The target is the anti-sigma factor antagonist from Bacillota, or possibly one domain of it.

Target sequence: MKNITIPENFSVEEASEYRKKLNELIENGEKDFTLDFSNCTFIDSTGLGVLVGVYKKCNELNGNFVVQSITNPQVLKIFKLTRLDKVFNIAK

Starting antibody Fv, with each chain numbered sequentially: VH: QLQLQESGPGLVKPSETLTLTCTVSGGSISSRKYFWVWIRQPPGKGLEWIGHIYPHGIAYYNPSLKSRVTVSVDTSKNQFSLKLNSVAATDTALYYCARVDRKYGHGALDIWGQGTLVTVSS VL: QSALTQPASVSGSPGQSITISCTGTSSDVLFFYDASWYQQHPGKAPELMIYKASNRLSGVSDRFSGSKSGNTASLTISGLQAEDEADYYCSSRTFNNQLVFGGGTKLTVL

Co-folded model of the target and the binder:
């Protein structure tokens, strides 16, 4: 299980960096991820796209994908508006 | 102190391509703290976002203009540019470049150029 | 028109307080994250006044204050002065990283 801390601002350039980082980990054999959102106060469609892409790759590899510690109300609202709160395994 | 200056033609003929350049001075266009924006304002009308670009080259566009517009960055010249194809009279406007400093949020335009008027006329 | 609705005009007398509203009309607008306000005097470029709905940019008079509630951001100008006569724009962004401006509000000081 690989634990990844999501940055405060998970959009555009930050999301692109994490897309590369997470894809490299998958290429190196990682298939089980916990993504820690305790520091995250902003996410947009680019950030969510990274999450969906990794989620899909984890499922293809029969791995686990967990979103953890969404503490910011505006970030939680984005997950609800996009209905990804119904798709992802969201933990405390 | 960072400043922005628009440059380009003041007059463009219908159906031609408008090219504008914004020169950044007093700071680096490649800084990840910022992204760069084009806005226009037709005479007597409101502000319209055209598009914006991040230092790594990814750009976003107003859907109403997306088929005709390209925004690009030239880091060696510390400039970013607007190309608008197939212009018509409705593209006559005051064109601004602007900066978003990401410490002020995700779309607050904290520095603007002075603007350059572009007229589309035969 | 944009996904952000502002009144076309507002007026007040010197010393009064006025409020300009900005209402999001689309679920794509991320108003709950931040909104920004700009002042534009005739012949001049717009200037950023308020960011993240309620924070004044350095150098902006404390007579200007911003707030938000639900899908509405508000700019309040207290102690209205002649130089406050200008056009005012709100702005925000969509979930898909598009910037949106309100239609603008002309403030007249009587």
């Amino acid at each position: 299980m690989k634990n990844i801390t999501i940055p405060e601002n998970f959009s555009v350039e930050e999301a692109s960096e994490y897309r590369k980082k997470l894809n490299e980990l998958i290429e190196n054999g990682e298939k089980d991820f916990t993504l820690d959102f305790s520091n995250c106060t902003f996410i947009d469609s680019t950030g969510l796209g990274v999450l969906v892409g990794v989620y899909k790759k984890c499922n293809e590899l029969n791995g686990n994908f967990v979103v953890q510690s969404i503490t910011n109300p505006q970030v939680l609202k984005i997950f609800k508006l996009t209905r990804l709160d119904k798709v992802f395994n969201i933990a405390k | 102190q960072l400043q922005l200056q628009e440059s380009g033609p003041g007059l463009v003929k219908p159906s031609e391509t408008l090219t504008l350049t914004c020169t950044v001075s007093g700071g680096s266009i490649s800084s990840r703290k910022y992204f760069w924006v084009w806005i226009r304002q037709p005479p007597g009308k409101g502000l319209e976002w055209i598009g914006h670009i991040y230092p790594h080259g990814i750009a976003y566009y107003n859907p109403s203009l997306k088929s005709r517009v390209t925004v690009s960055v030239d880091t060696s010249k510390n400039q970013f540019s607007l190309k608008l194809n197939s212009v018509a009279a409705t593209d006559t406007a005051l064109y601004y470049c602007a900066r978003v400093d990401r410490k002020y949020g995700h779309g607050a335009l904290d520095i603007w150029g002075q603007g350059t008027l572009v007229t589309v006329s035969s | 028109q944009s996904a952000l609705t502002q009144p076309a005009s507002v007026s007040g007398s010197p010393g009064q307080s006025i409020t300009i509203s900005c209402t999001g009309t689309s679920s794509d607008v991320l108003f709950f994250y931040d909104a920004s306000w700009y002042q534009q005097h005739p012949g001049k470029a717009p200037e950023l006044m308020i960011y993240k709905a309620s924070n004044r940019l350095s150098g902006v008079s404390d007579r200007f204050s911003g707030s938000k509630s639900g899908n509405t951001a508000s700019l309040t100008i207290s102690g209205l002065q002649a130089e406050d006569e200008a056009d005012y724009y709100c702005s925000s962004r969509t979930f898909n990283n598009q910037l949106v401006f309100g239609g603008g509000t002309k403030l007249t000081v009587l």

All structures and binding effects described here were computed, not observed in an experiment.

## Candidate 1: heavy 106

Substituting H to F at heavy position 106 decreased predicted affinity, so the starting design remained the current lead. The histidine had rested against target N9 and F42, whereas the phenylalanine variant could not be placed reliably on the target. An aromatic ring alone was apparently not enough here.

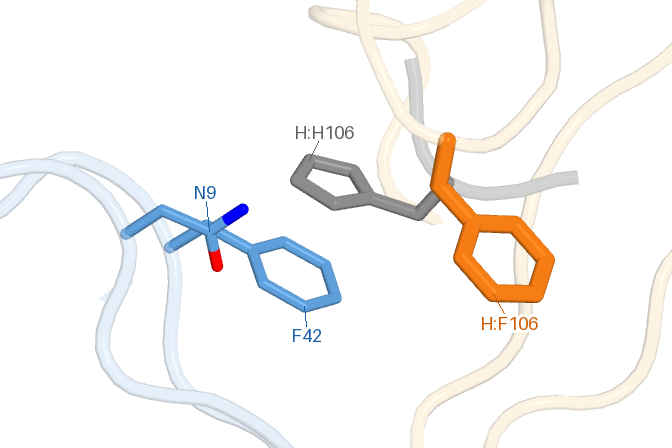
H to F at heavy position 106, with the old side chain in gray, the new one in orange, and target N9 and F42 in blue. Only one of the repeated predictions is pictured each time, with dashes for its possible hydrogen bonds; the text follows the consensus of the predictions, so the two can differ.

## Candidate 2: light 93

With R to Y at light position 93, predicted affinity increased greatly, and this became the current lead. Tyrosine gave up arginine's salt bridge to target D44 but stayed against target F42, which may favor an aromatic neighbor. Elsewhere, heavy I58 gained contact with target V12, and light F31 with target L81. Heavy R102 reached target N9 while losing its salt bridge to E13.

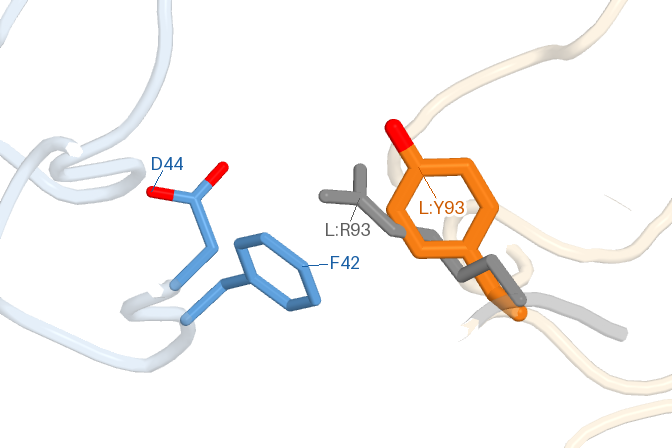
R to Y at light position 93, beside target F42 and D44.

## Candidate 3: heavy 102 and 106

Two heavy substitutions, R to Q at position 102 and H to W at position 106, made binding far less likely, by the model. Heavy R102 had touched target N9, hydrogen-bonded to S11 and formed a salt bridge with E14, while heavy H106 lay against target F42. No dependable pose emerged. Lost charge, added bulk or both could have been responsible.

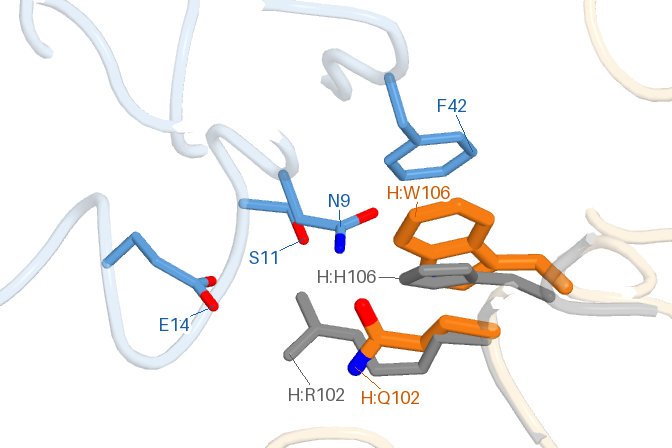
Heavy R to Q at position 102 and H to W at position 106, overlaid on the earlier pose with target N9, S11, E14 and F42.

## Candidate 4: heavy 58, light 32

Predicted affinity fell sharply with I to A at heavy position 58 and F to T at light position 32. Alanine hardly reached target V12, which isoleucine had covered. Threonine kept contact with target I78 but lost L81 and the backbone hydrogen bond to Q74. Light F31 also left target L81.

New contacts from light D28 to target L81 and light D34 to target Q74 did not compensate. Both substitutions shrank hydrophobic side chains, probably leaving nonpolar surface less well buried.

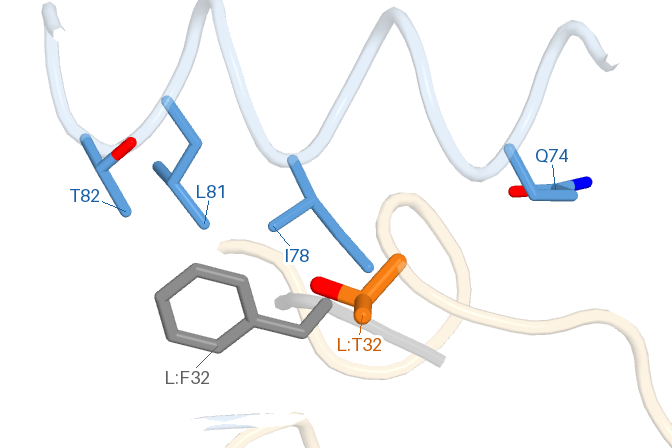
F to T at light position 32, with target Q74, I78, L81 and T82.

## Candidate 5: heavy 32 and 102

Pairing R to F at heavy position 32 with R to G at heavy position 102 greatly decreased predicted affinity. Heavy R32's salt bridges to target E13 and E17 vanished, as did heavy R102's to target E14. Phenylalanine leaned on target E14, glycine grazed target N9, and heavy I58 gained contact with target E13. The likely cost was leaving an acidic helix without these positive partners.

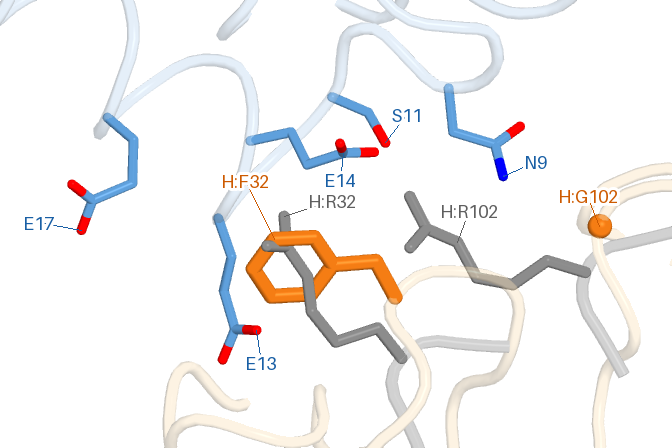
Heavy R to F at position 32 and R to G at position 102, with target N9, S11, E13, E14 and E17.

## Candidate 6: heavy 102, light 96

The model found binding more likely with R to K at heavy position 102 and N to T at light position 96, and both entered the current lead. Lysine kept the salt bridge to target E14 without arginine's contacts to N9 and S11. Threonine lost asparagine's hydrogen bond to target S45. These contacts did not explain the gain, though they suggested that lysine's charge sufficed.

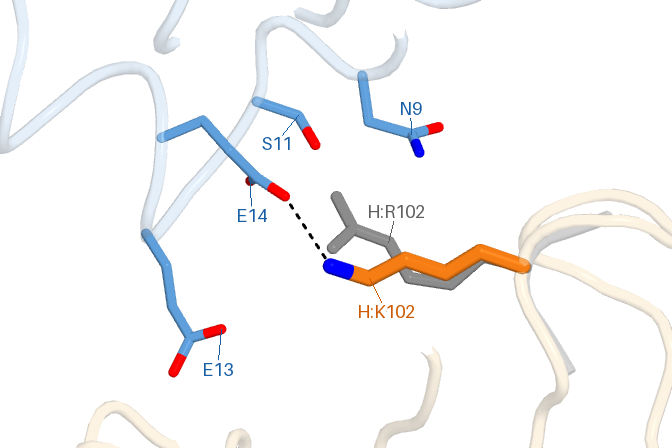
R to K at heavy position 102, near target N9, S11, E13 and E14.

## Candidate 7: light 33, 93 and 95

Three light substitutions, Y to L at position 33, Y to V at position 93 and F to T at position 95, sent predicted affinity steeply down. Both tyrosines had touched target F42, and light Y33 also met target Q74, I78 and the I43 backbone. Light F95 had lain across target D44, S45, L48, I78 and T82. The variant's pose was uncertain, plausibly because smaller side chains could not fill the space these rings had occupied.

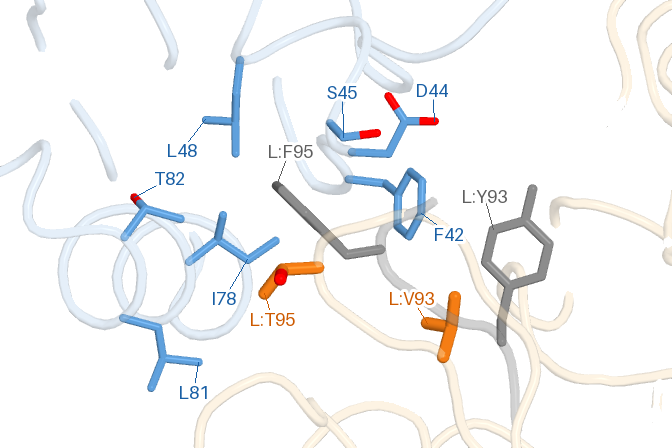
Light F to T at position 95 and Y to V at position 93, with target F42, D44, S45, L48, I78, L81 and T82.

## Candidate 8: heavy 55 and 102, light 96

This candidate combined P to G at heavy position 55, K to D at heavy position 102 and T to S at light position 96. It was far less likely to bind, by the model, which found no reliable placement. Heavy P55 and light T96 had only brushed the target. Suspicion therefore fell on the charge reversal, which replaced target E14's partner with another acid, although glycine may also have loosened its loop.

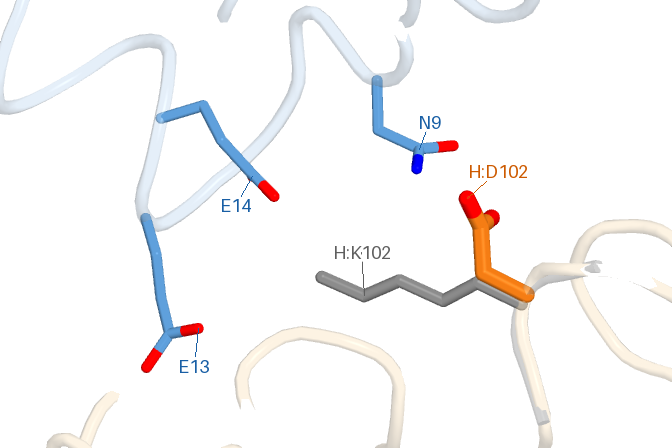
K to D at heavy position 102, overlaid on the earlier pose with target N9, E13 and E14.

## Candidate 9: heavy 55 and 106

A large decrease in predicted affinity followed P to H at heavy position 55 and H to K at heavy position 106. The new histidine hydrogen-bonded to target E13, and heavy K102 gained a salt bridge there, but heavy H56 lost its hydrogen bonds to that glutamate. Heavy K106 stayed against target F42 and bonded to S11 instead of N9. The new polar contacts may have been worth less than those they displaced.

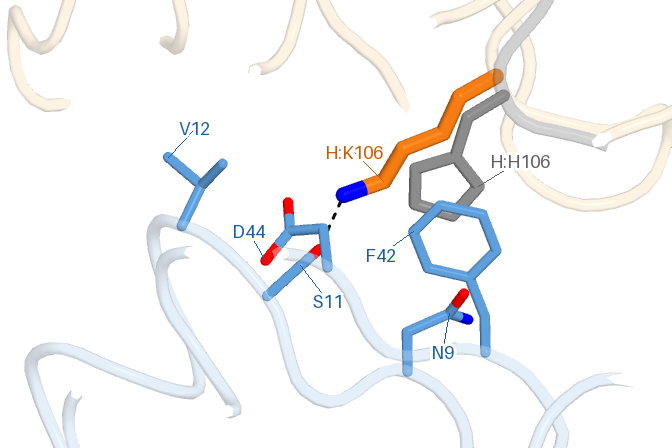
H to K at heavy position 106, among target N9, S11, V12, F42 and D44.

## Candidate 10: light 32

Changing F to L at light position 32 left predicted affinity about the same, and the current lead was kept. Leucine preserved the backbone hydrogen bond to target Q74 and the contact with L81, though not I78. Light F95 also lost target T82. A sizable hydrophobic side chain seemed sufficient here, even without a ring.

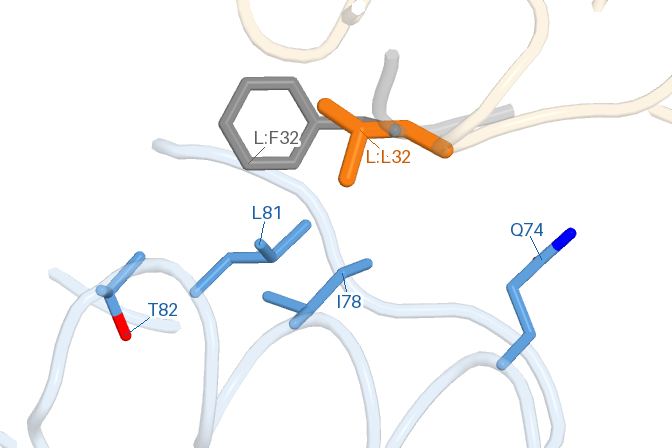
F to L at light position 32, beside target Q74, I78, L81 and T82.

## Candidate 11: heavy 54, light 32

Predicted affinity decreased with Y to W at heavy position 54 and F to Y at light position 32. Each new ring kept its predecessor's target partners: V12 and E13 for tryptophan, and Q74, I78 and L81 for tyrosine. Heavy P55 settled against target E13, while heavy H106 lost its hydrogen bond to target N9. That loss may have mattered, but the contacts offered no clear explanation.

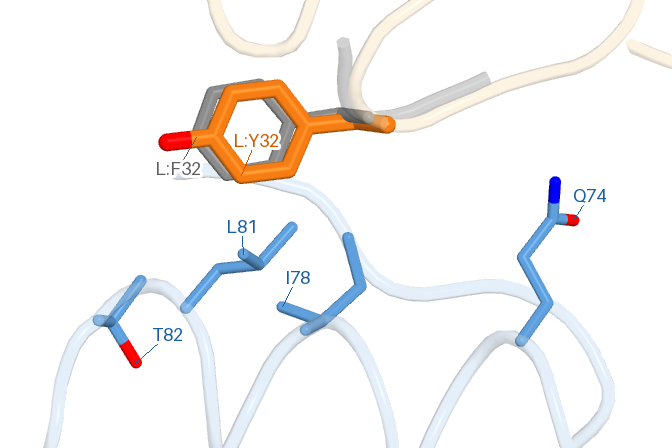
F to Y at light position 32, with target Q74, I78, L81 and T82.

## Candidate 12: light 33

On its own, Y to I at light position 33 made binding less likely, by the model. Tyrosine had spanned target F42, Q74 and I78 and hydrogen-bonded to the I43 backbone. Isoleucine, shorter and without a hydroxyl, merely skimmed target Q74.

Light N97 gained contact with target D44, but light F32 lost target L81, and light F95 lost target T82 and a backbone hydrogen bond to S45. The tyrosine appeared to help seat its neighbors.

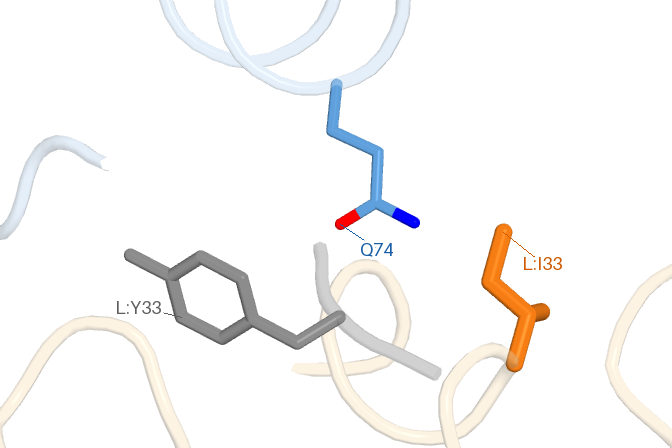
Y to I at light position 33 near target Q74, with the old binder overlaid on the new pose.

## Candidate 13: heavy 32, 56 and 102

In the heavy chain, R to H at position 32, H to N at position 56 and K to Y at position 102 together decreased predicted affinity. Heavy H32 offered a hydrogen bond to target E13 in place of salt bridges to E13 and E17. Heavy N56 held target E13 through contact and a backbone hydrogen bond but lost the side-chain bond. Heavy Y102 gave up the salt bridge to target E14. Lost positive charge was again a plausible cause.

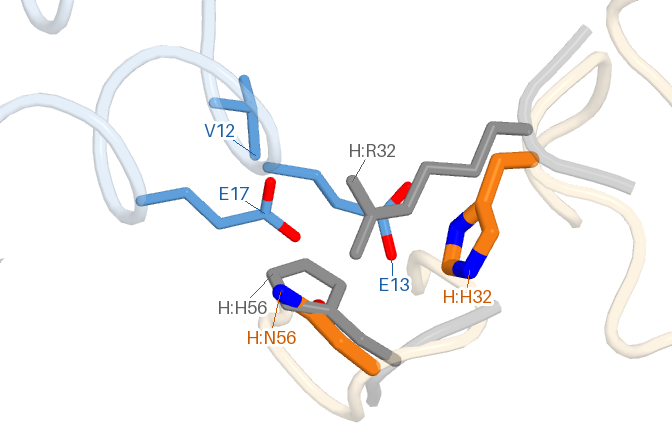
Heavy H to N at position 56 and R to H at position 32, with target V12, E13 and E17.

## Candidate 14: heavy 56, light 96 and 97

Combining H to S at heavy position 56, T to N at light position 96 and N to P at light position 97 increased predicted affinity, and all three joined the current lead. Serine preserved histidine's hydrogen bonds to target E13, and the restored light N96 scarcely met target S45. Proline traded a hydrogen bond to target D44 for contact with V12 and T46.

Light Y93 now touched and hydrogen-bonded to target D44, while light F31 lost a backbone hydrogen bond to target K77. Proline's nonpolar, rigid ring may have helped, but it was never tested alone.

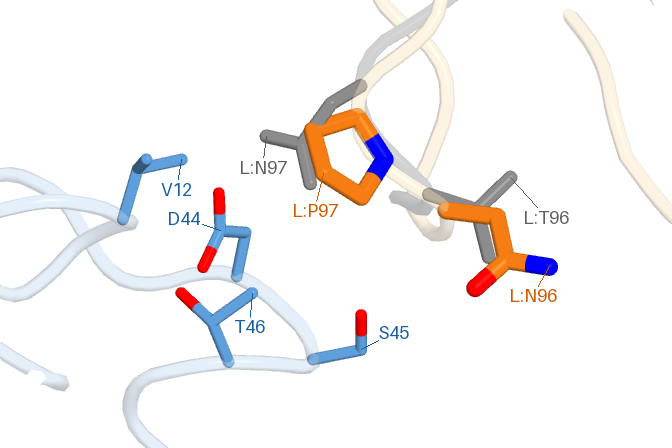
Light N to P at position 97 and T to N at position 96, with target V12, D44, S45 and T46.

## Candidate 15: heavy 54, light 93

After Y to I at heavy position 54 and Y to H at light position 93, the model rated binding far less likely and could not settle on a pose. Heavy Y54 had covered target V12 and E13. Light Y93 had lain against target F42 and D44 while hydrogen-bonding to S11 and D44. The shorter replacements probably lacked the reach for these roles.

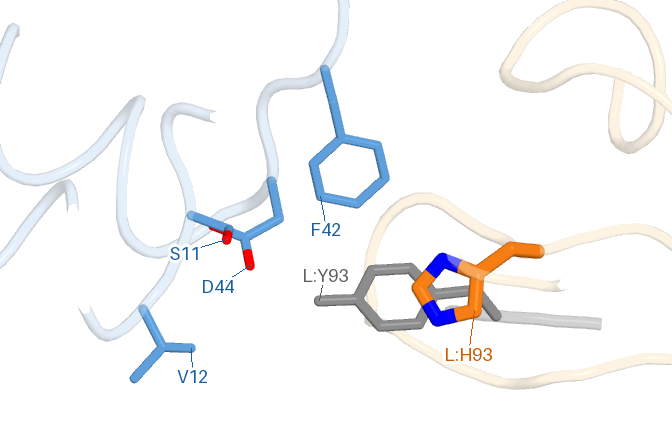
Y to H at light position 93, among target S11, V12, F42 and D44.

## Candidate 16: heavy 56 and 102, light 33

Together, S to Y at heavy position 56, K to R at heavy position 102 and Y to R at light position 33 greatly decreased predicted affinity. Light R33 kept target F42 but abandoned I78 and the I43 backbone for a salt bridge to E8 and hydrogen bonds to N9 and T41. Heavy Y56 bonded to the target backbone at V12 and E13, and heavy R102 still paired with target E14.

The pose shifted, bringing some new contacts but separating heavy Y54 from target E13 and heavy I58 from target V12, and breaking heavy H106's bond to target N9. This rearrangement seemed to cost more than it returned.

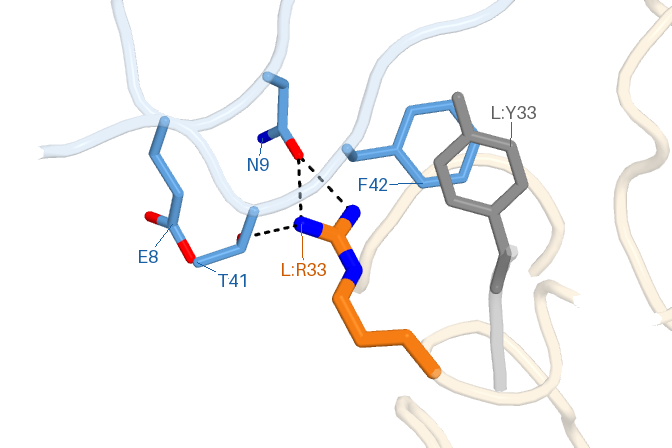
Y to R at light position 33 with target E8, N9, T41 and F42, the old binder overlaid on the new pose.

## Candidate 17: heavy 106, light 31 and 33

With H to F at heavy position 106, F to L at light position 31 and Y to E at light position 33, predicted affinity dropped steeply. Heavy F106 touched target N9, S11 and F42 but lacked the hydrogen bond to N9. Light L31 retained target L81, and heavy R32 gained a salt bridge to target E14. Light E33 lost target I78 and the I43 backbone and hardly reached F42. The earlier single substitutions at heavy 106 and light 33 suggested that both positions contributed.

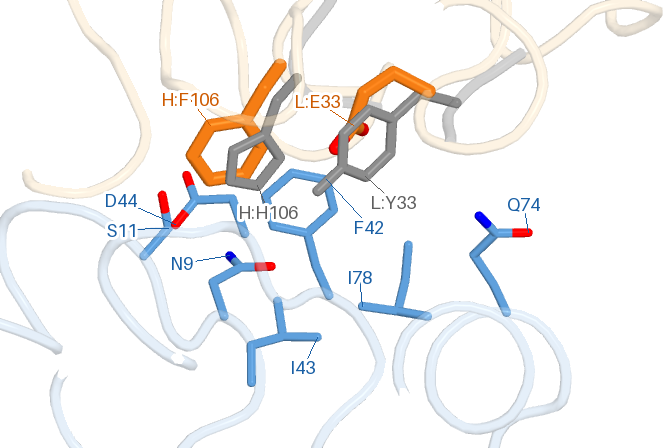
H to F at heavy position 106 and Y to E at light position 33, with target N9, S11, F42, I43, D44, Q74 and I78.

## Candidate 18: heavy 55

Substituting P to M at heavy position 55 left predicted affinity essentially unchanged, and it was not carried forward. Both residues only grazed target E13, consistent with a peripheral position. Heavy R32 lost its salt bridge to target E13 without evident cost.

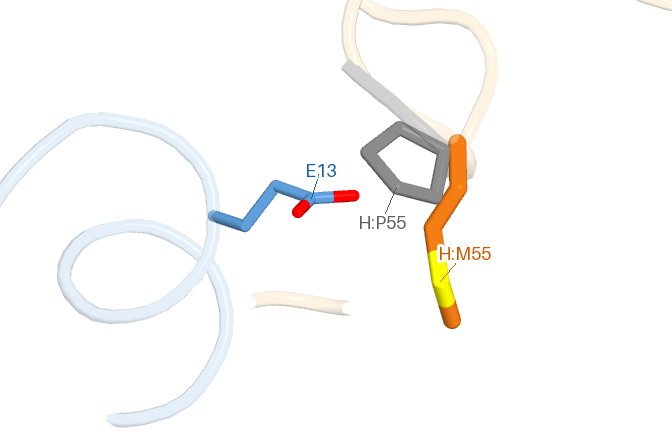
P to M at heavy position 55, beside target E13.

## What the predictions favor

Candidate 14 was the best overall, with predicted affinity far above the start and a confidently modelled interface. It carried H to S at heavy position 56, R to K at heavy position 102, R to Y at light position 93 and N to P at light position 97.

Final sequence: VH: QLQLQESGPGLVKPSETLTLTCTVSGGSISSRKYFWVWIRQPPGKGLEWIGHIYPSGIAYYNPSLKSRVTVSVDTSKNQFSLKLNSVAATDTALYYCARVDKKYGHGALDIWGQGTLVTVSS VL: QSALTQPASVSGSPGQSITISCTGTSSDVLFFYDASWYQQHPGKAPELMIYKASNRLSGVSDRFSGSKSGNTASLTISGLQAEDEADYYCSSYTFNPQLVFGGGTKLTVL

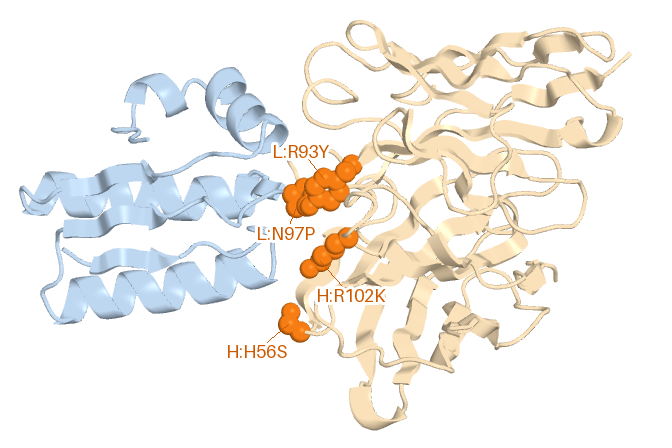
The whole final complex, with the target in pale blue, the binder in pale orange and side chains that differ from the start as orange spheres.

The predictions favored positive charge facing target E13, E14 and E17, supplied by heavy R32 and K102. Nearby, they favored a compact hydrogen-bonding residue at heavy 56 and nonpolar cover for target V12 from heavy Y54, I58 and Y60 and light P97.

Around target F42, they favored rings that could also hydrogen-bond: light Y33, light Y93 and heavy H106, each supported by a single-substitution comparison. Target L48, I78, L81 and T82 suited the large hydrophobic side chains of light F31, F32 and F95, with leucine tolerated at light 32.

The changes to avoid, by the model, were removing or reversing those positive charges, replacing the rings around target F42, and cutting hydrophobic side chains down to small ones, although much of that evidence came from combined substitutions. Extra polar contacts did not raise predicted affinity when they disturbed this arrangement.